# Side-chain changes in a minibinder against DNA gyrase inhibitory protein

The target is the DNA gyrase inhibitory protein of Gammaproteobacteria.

Target sequence: MNYEIKQEEKRTVAGFHLVGPWEQTVKKGFEQLMMWVDSKNIVPKEWVAVYYDNPDETPAEKLRCDTVVTVPGYFTLPENSEGVILTEITGGQYAVAGSSCSR

Starting binder: MSRRPPDIRVGYPLDGDGRGLVQIKSPEILARALRSPRFQRLLARGARAANRRPDRLSEEEVARYLASFAEALER

The predicted pose of the binder on its target:
Amino acid sequence: MNYEIKQEEKRTVAGFHLVGPWEQTVKKGFEQLMMWVDSKNIVPKEWVAVYYDNPDETPAEKLRCDTVVTVPGYFTLPENSEGVILTEITGGQYAVAGSSCSR
Amino acid sequence: MSRRPPDIRVGYPLDGDGRGLVQIKSPEILARALRSPRFQRLLARGARAANRRPDRLSEEEVARYLASFAEALER
Repeated sequence: MNYEIKQEEKRTVAGFHLVGPWEQTVKKGFEQLMMWVDSKNIVPKEWVAVYYDNPDETPAEKLRCDTVVTVPGYFTLPENSEGVILTEITGGQYAVAGSSCSR
Repeated sequence: MSRRPPDIRVGYPLDGDGRGLVQIKSPEILARALRSPRFQRLLARGARAANRRPDRLSEEEVARYLASFAEALER
């Protein structure tokens, strides 16, 4: 399977910032995100994990990640969205590879 | 003509400092992935691969990694 170089647009995202071993925090973060999205009746386009650190250089307990959904650029956080961040994933050139599950 | 959007995409910014992305198409696929301890381990491994510079990733490593995601989602 090959990767390709793609120009990606800037993406507005909302979700949770977590610190700790990614094996724990990514699961916890997506679980929190699913509850928030459902409670606010948000219909997201994509679900994204963002991994900020090089795990070869950063201790597991200090690793950072975000678990977020893409939202429209005009999106603002609803009432009672404590702990939810609203930020952007930078546009630019990305190396991208994908996989599909049959069924 | 027969291209479909992938269920899972891995991306790395070419001018960024190891900010890898794993993008999942739908909440159904995400829910299945979260029930799978194997998928959760693959997310941690994917973060390592995604946060290395793209010019150092082997095509074989990426292919095996993505195939493992598809397999984990089926179980």

All structures here are modelled, and every effect on binding is predicted rather than measured.

## 1. L43F/A44R

In binder helix 2, Leu43 rests against target Val26, and Ala44 against target Glu23. Changing both leaves predicted binding essentially unchanged, so the starting binder remains the parent, the best design so far. Phe43 additionally reaches target Ala49 and Tyr51, and Arg44 forms a salt bridge with Glu23, without evident benefit.

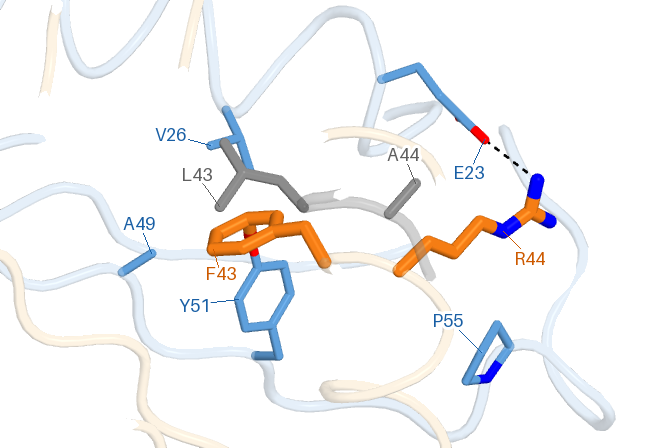
L43F/A44R near target Glu23, Val26 and Tyr51, with old side chains gray, new ones orange and target residues blue. In every panel, a dashed line is a polar contact in that particular model; the text follows the consensus of the predictions, so the two can differ.

## 2. L30F/L66F

Binder Leu30, in helix 1, contacts target Phe30, Met34 and Trp47; Leu66, in helix 3, meets target Met1, Ala97 and Gly98. The design ranks lower and is set aside. Binder Phe30 retains only target Phe30, while Phe66 lies against target Tyr3, Ala95 and Ala97. A rigid ring may fit either site less well than leucine.

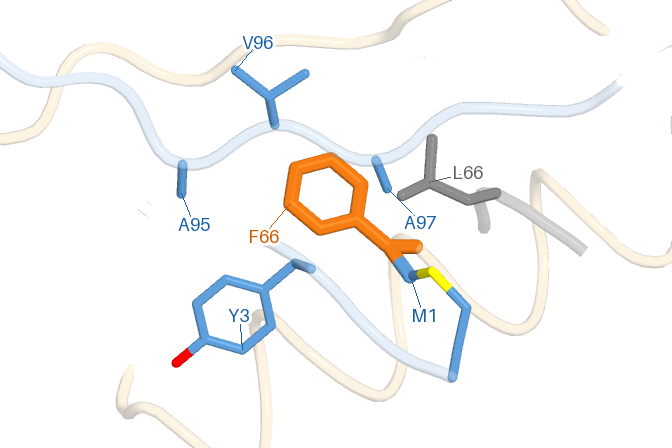
L66F near target Tyr3, Ala95 and Ala97, with the parent overlaid on the new pose.

## 3. V22P/L66E

Val22, in binder strand 2, pairs its backbone with target Ala49 and touches Tyr51; binder Leu66 contacts target Met1, Ala97 and Gly98. Predicted binding is greatly reduced, and no reliable pose emerges. Proline lacks the amide hydrogen used in strand pairing, and glutamate brings charge to a nonpolar contact, so either could be responsible.

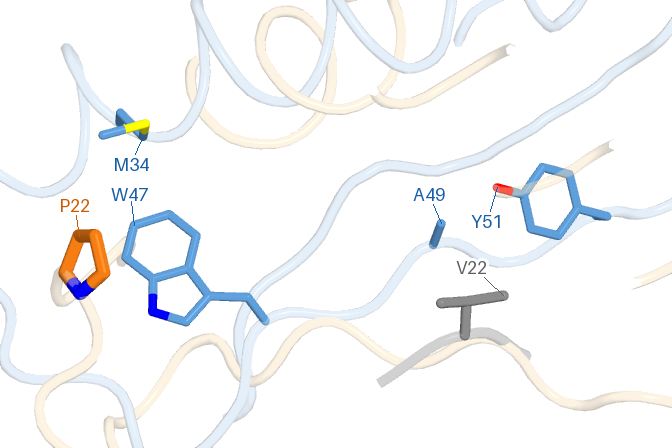
V22P, placed on the parent's pose, near target Ala49 and Tyr51.

## 4. L14V/L43K

Binder loop residue Leu14 lies against target Ile5, Gln93 and Tyr94 and bonds to the Gln93 backbone; binder Leu43 touches target Val26. This pair ranks far worse. The complex cannot be modelled with confidence, but valine may be too short for its patch, or lysine too polar beside Val26.

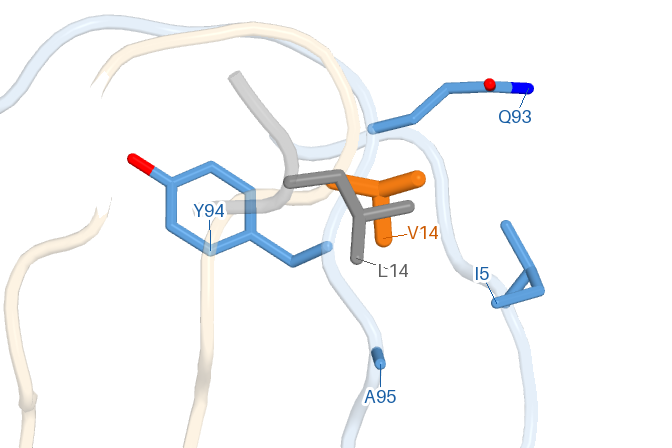
L14V beside target Ile5, Gln93 and Tyr94.

## 5. P6F/R48L

Pro6, in a binder loop, contacts target Gly98 and Ser99, while Arg48 in helix 2 contacts target Pro55. The changes are predicted to be tolerated but are not kept. Both new residues retain the same partners, suggesting that added hydrophobicity offers little here.

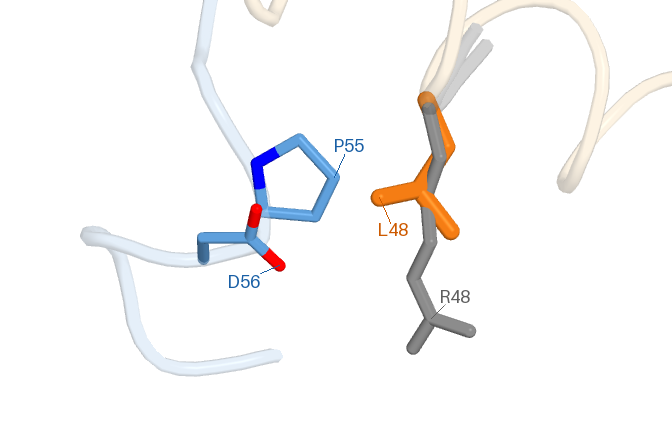
R48L beside target Pro55 and Asp56.

## 6. G18R/G20Y

Binder Gly18, in a loop, has no stable target contact, and Gly20 in strand 2 pairs with the backbone of target Tyr51. The design ranks far higher and becomes the parent. Arg18 reaches target Asp53 and Asn54, while Tyr20 keeps the pairing and also packs against Tyr51. Added contact and a less flexible backbone may both help, though the two changes cannot be separated.

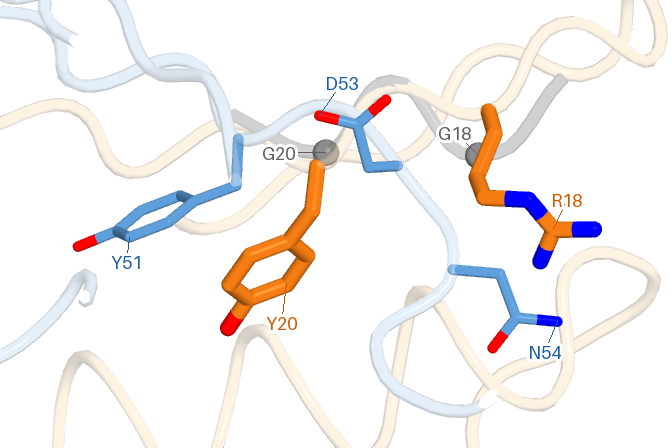
G18R/G20Y with target Tyr51, Asp53 and Asn54.

## 7. D7L/A47E

In this parent, Asp7 of strand 1 grazes target Ser99, and Ala47 of helix 2 sits against target Trp22 and Tyr51. The combination is predicted to be severely damaging. Leu7 pairs with the Ser99 backbone, and Glu47 remains against both rings, where partly burying a carboxylate may be costly.

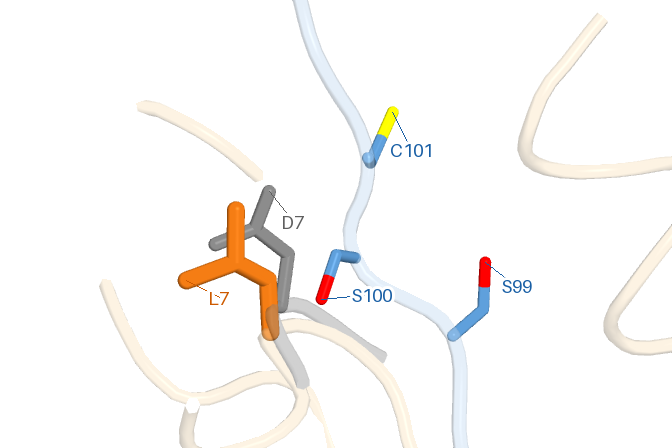
D7L near target Ser99, Ser100 and Cys101.

## 8. A31M/L43F

Binder Ala31, in helix 1, only brushes target Met34, as binder Leu43 now does target Tyr51. Enlarging both reduces predicted binding. Each packs more fully against its partner, but binder Arg18 loses target Asp53 and Asn54. Since L43F is tolerated in design 1, Met31 or the different parent may account for the decline.

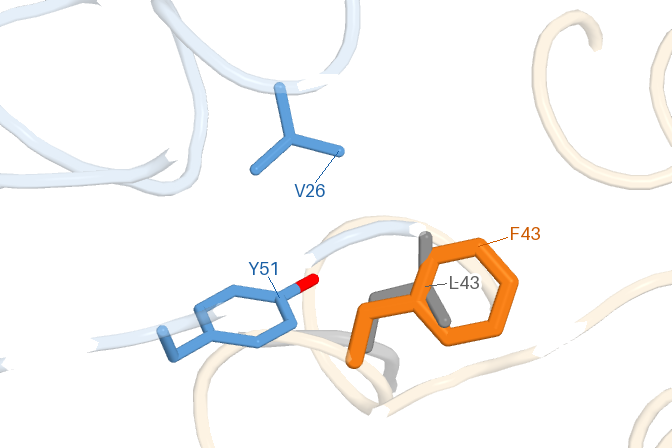
L43F near target Val26 and Tyr51.

## 9. R9K/V10L

On binder strand 1, Arg9 forms salt bridges with target Glu8 and Glu46, touches Val96, and lies near the target's like-charged Lys6 and Arg11. Binder Val10 pairs with and packs against target Ala97. The design ranks level with the parent, which is retained. Lys9 loses both bridges and Leu10 keeps only the backbone bond, so the bridges may contribute little overall.

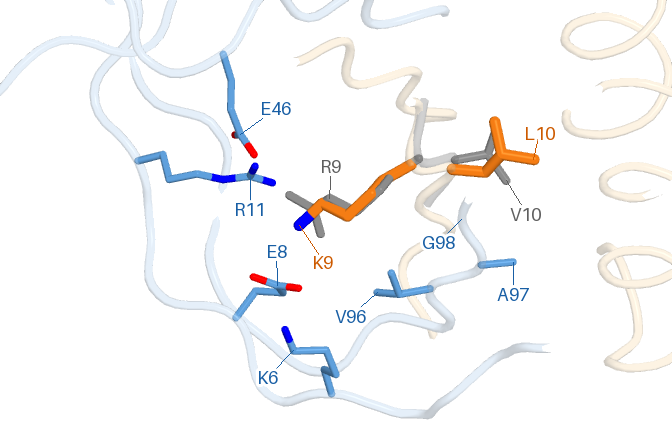
R9K/V10L near target Glu8, Glu46 and Ala97.

## 10. I8W/L34H

Ile8 in binder strand 1 pairs with target Ser99, and Leu34 in helix 1 contacts target Lys27 and Phe30. Predicted binding is sharply reduced. The pose shifts, with Trp8 against target Gly98 and Ser99 and His34 moving to target Val26. Tryptophan's bulk or the loss of leucine's nonpolar contact could drive the displacement.

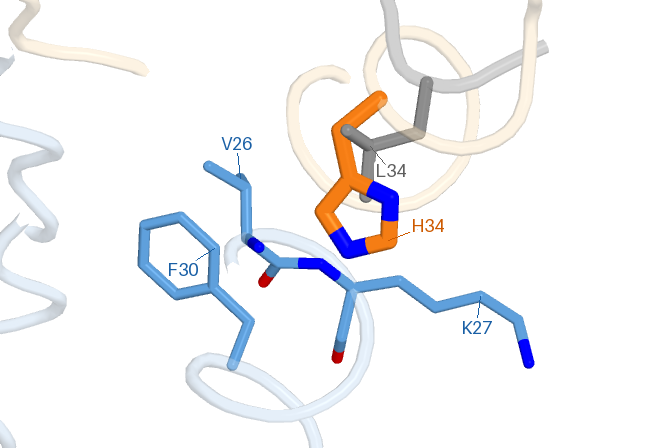
L34H near target Val26, Lys27 and Phe30, with the parent overlaid on the new pose.

## 11. R48A/R56E

Binder Arg48 now contacts target Trp22 and Pro55 and forms a salt bridge with Glu23; binder loop residue Arg56 has no lasting partner. The design ranks worse. Ala48 keeps only Pro55, and Glu56 remains unengaged. Given the tolerance of leucine in design 5, on an earlier parent, lost bulk at position 48 may matter more than lost charge.

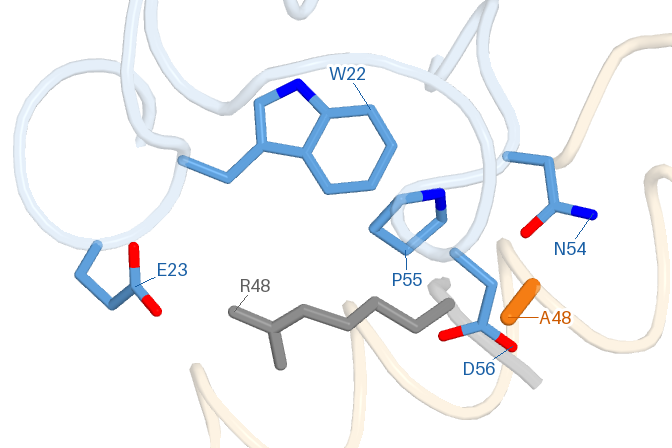
R48A near target Trp22, Glu23 and Pro55.

## 12. V10L/E59P

Binder Val10 pairs with and rests against target Ala97, while Glu59 in helix 3 skims target Met1 and Asn2. The pair is predicted to be advantageous and is carried forward. Leu10 keeps the backbone bond, Pro59 meets target Ile5, and binder Glu60 and Val62 gain target Tyr3 and Ala95, respectively. V10L brings no gain alongside R9K in design 9, so proline repositioning the helix is a plausible but unproven cause.

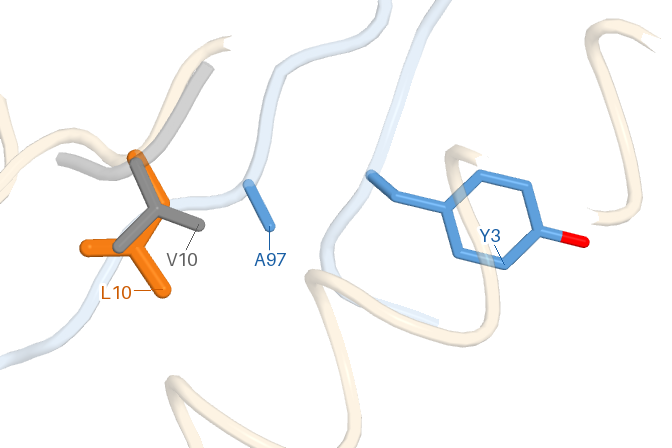
V10L near target Tyr3 and Ala97.

## 13. R18G/I24V

Binder Arg18 touches target Asn54, and Ile24 in strand 2 pairs with target Trp47. The design ranks far lower than the new parent. Gly18 makes only glancing contact with target Tyr51, whereas Val24 keeps its pairing and adds packing on Trp47. Binder Arg48 also loses target Trp22 and Glu23. Together with design 6, this suggests a role for Arg18 without isolating it.

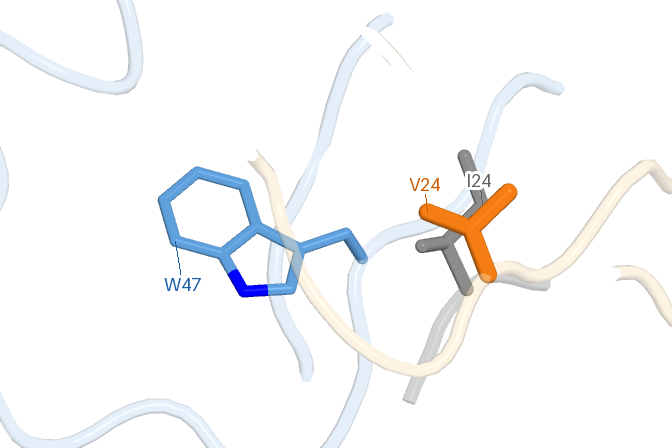
I24V beside target Trp47.

## 14. L21R/R32I

Leu21 in binder strand 2 lies on target Val50 and Ile89; Arg32 in helix 1 hydrogen-bonds to the backbone of target Cys101. A large reduction in predicted binding follows. Arg21 keeps both neighbours and adds target Tyr94, while Ile32 disengages. Charge on a hydrophobic patch, the lost hydrogen bond, or both may explain it.

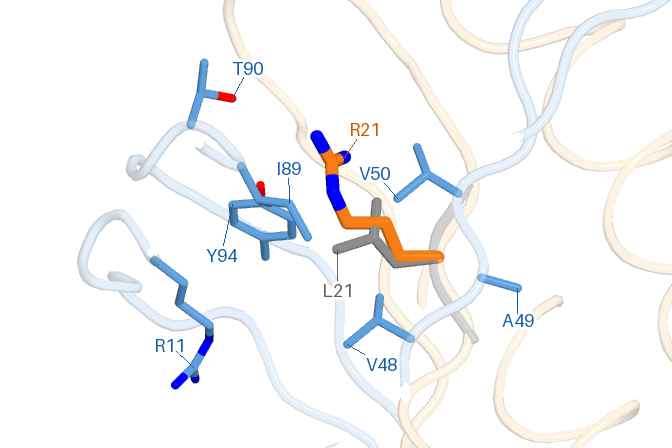
L21R among target Val50, Ile89 and Tyr94.

## 15. V22K/E74L

Binder Val22 pairs with target Ala49 and touches Tyr51. Glu74, in binder helix 3, contacts target Ser99 and Ser100, bonding to the latter's backbone. These changes are predicted to be highly damaging, leaving the binder without a dependable placement. Lysine can still pair as a strand, so its charge and length, or the removal of Glu74's bond, are likelier causes.

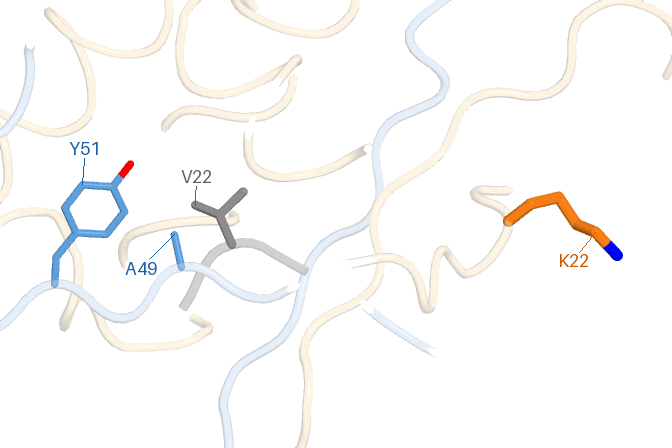
V22K, placed on the parent's pose, near target Ala49 and Tyr51.

## 16. Y12F/A70Y

Tyr12 in binder strand 1 pairs with target Ala95, and Ala70 in helix 3 touches and hydrogen-bonds to target Ser99. The design ranks lower. Phe12 adds packing on Ala95 and Tyr70 spreads across target Ser99 to Cys101, while binder Val22 loses target Tyr51. These mixed shifts do not clearly explain the result.

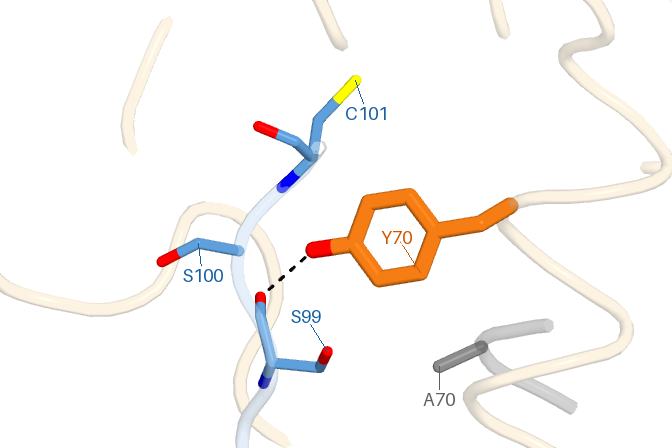
A70Y near target Ser99, Ser100 and Cys101, with the parent overlaid on the new pose.

## 17. L30S/L34A

In binder helix 1, Leu30 covers target Phe30, Met34 and Trp47, and Leu34 covers target Lys27 and Phe30. With both shortened, predicted binding is much reduced. Ser30 retains only Trp47, and Ala34 contacts target Phe30, Glu31 and Met34. The smaller side chains probably bury this hydrophobic surface poorly.

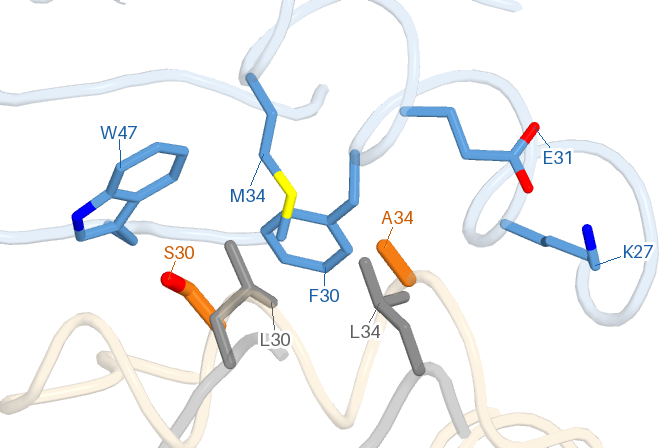
L30S/L34A near target Phe30, Met34 and Trp47.

## What the target favors

The best overall is design 12, which carries V10L/G18R/G20Y/E59P and ranks far higher than the starting binder.

Final binder: MSRRPPDIRLGYPLDGDRRYLVQIKSPEILARALRSPRFQRLLARGARAANRRPDRLSPEEVARYLASFAEALER

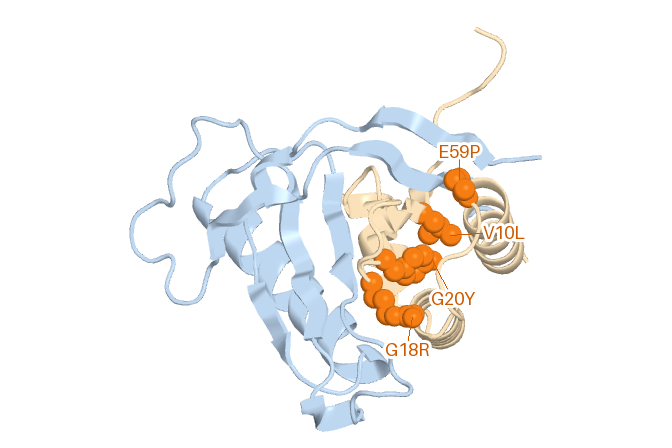
The final complex, with the target pale blue, the binder pale orange and side chains that differ from the start as orange spheres.

The predictions favor a binder whose two strands pair with the target backbone, one along Ala95 to Ser99 and the other along Trp47 to Tyr51. Around these strands, they favor nonpolar binder residues at 14, 21 and 22, and Arg18 together with Tyr20 facing target Asn54 and Tyr51.

On the binder helices, the preferred pattern is leucine at 30 and 34 over target Phe30, alanine at 47 against target Trp22 and Tyr51, and a long side chain at 48. Pro59, beside target Ile5, is favored in combination with Leu10.

Because all changes come in pairs, these individual preferences remain inferences. The predictions argue against proline in strand 2, glycine at 18, charge at 21, 22 or 47, and aromatic or much smaller replacements for the helix 1 leucines. Extra contact alone does not reliably improve predicted binding.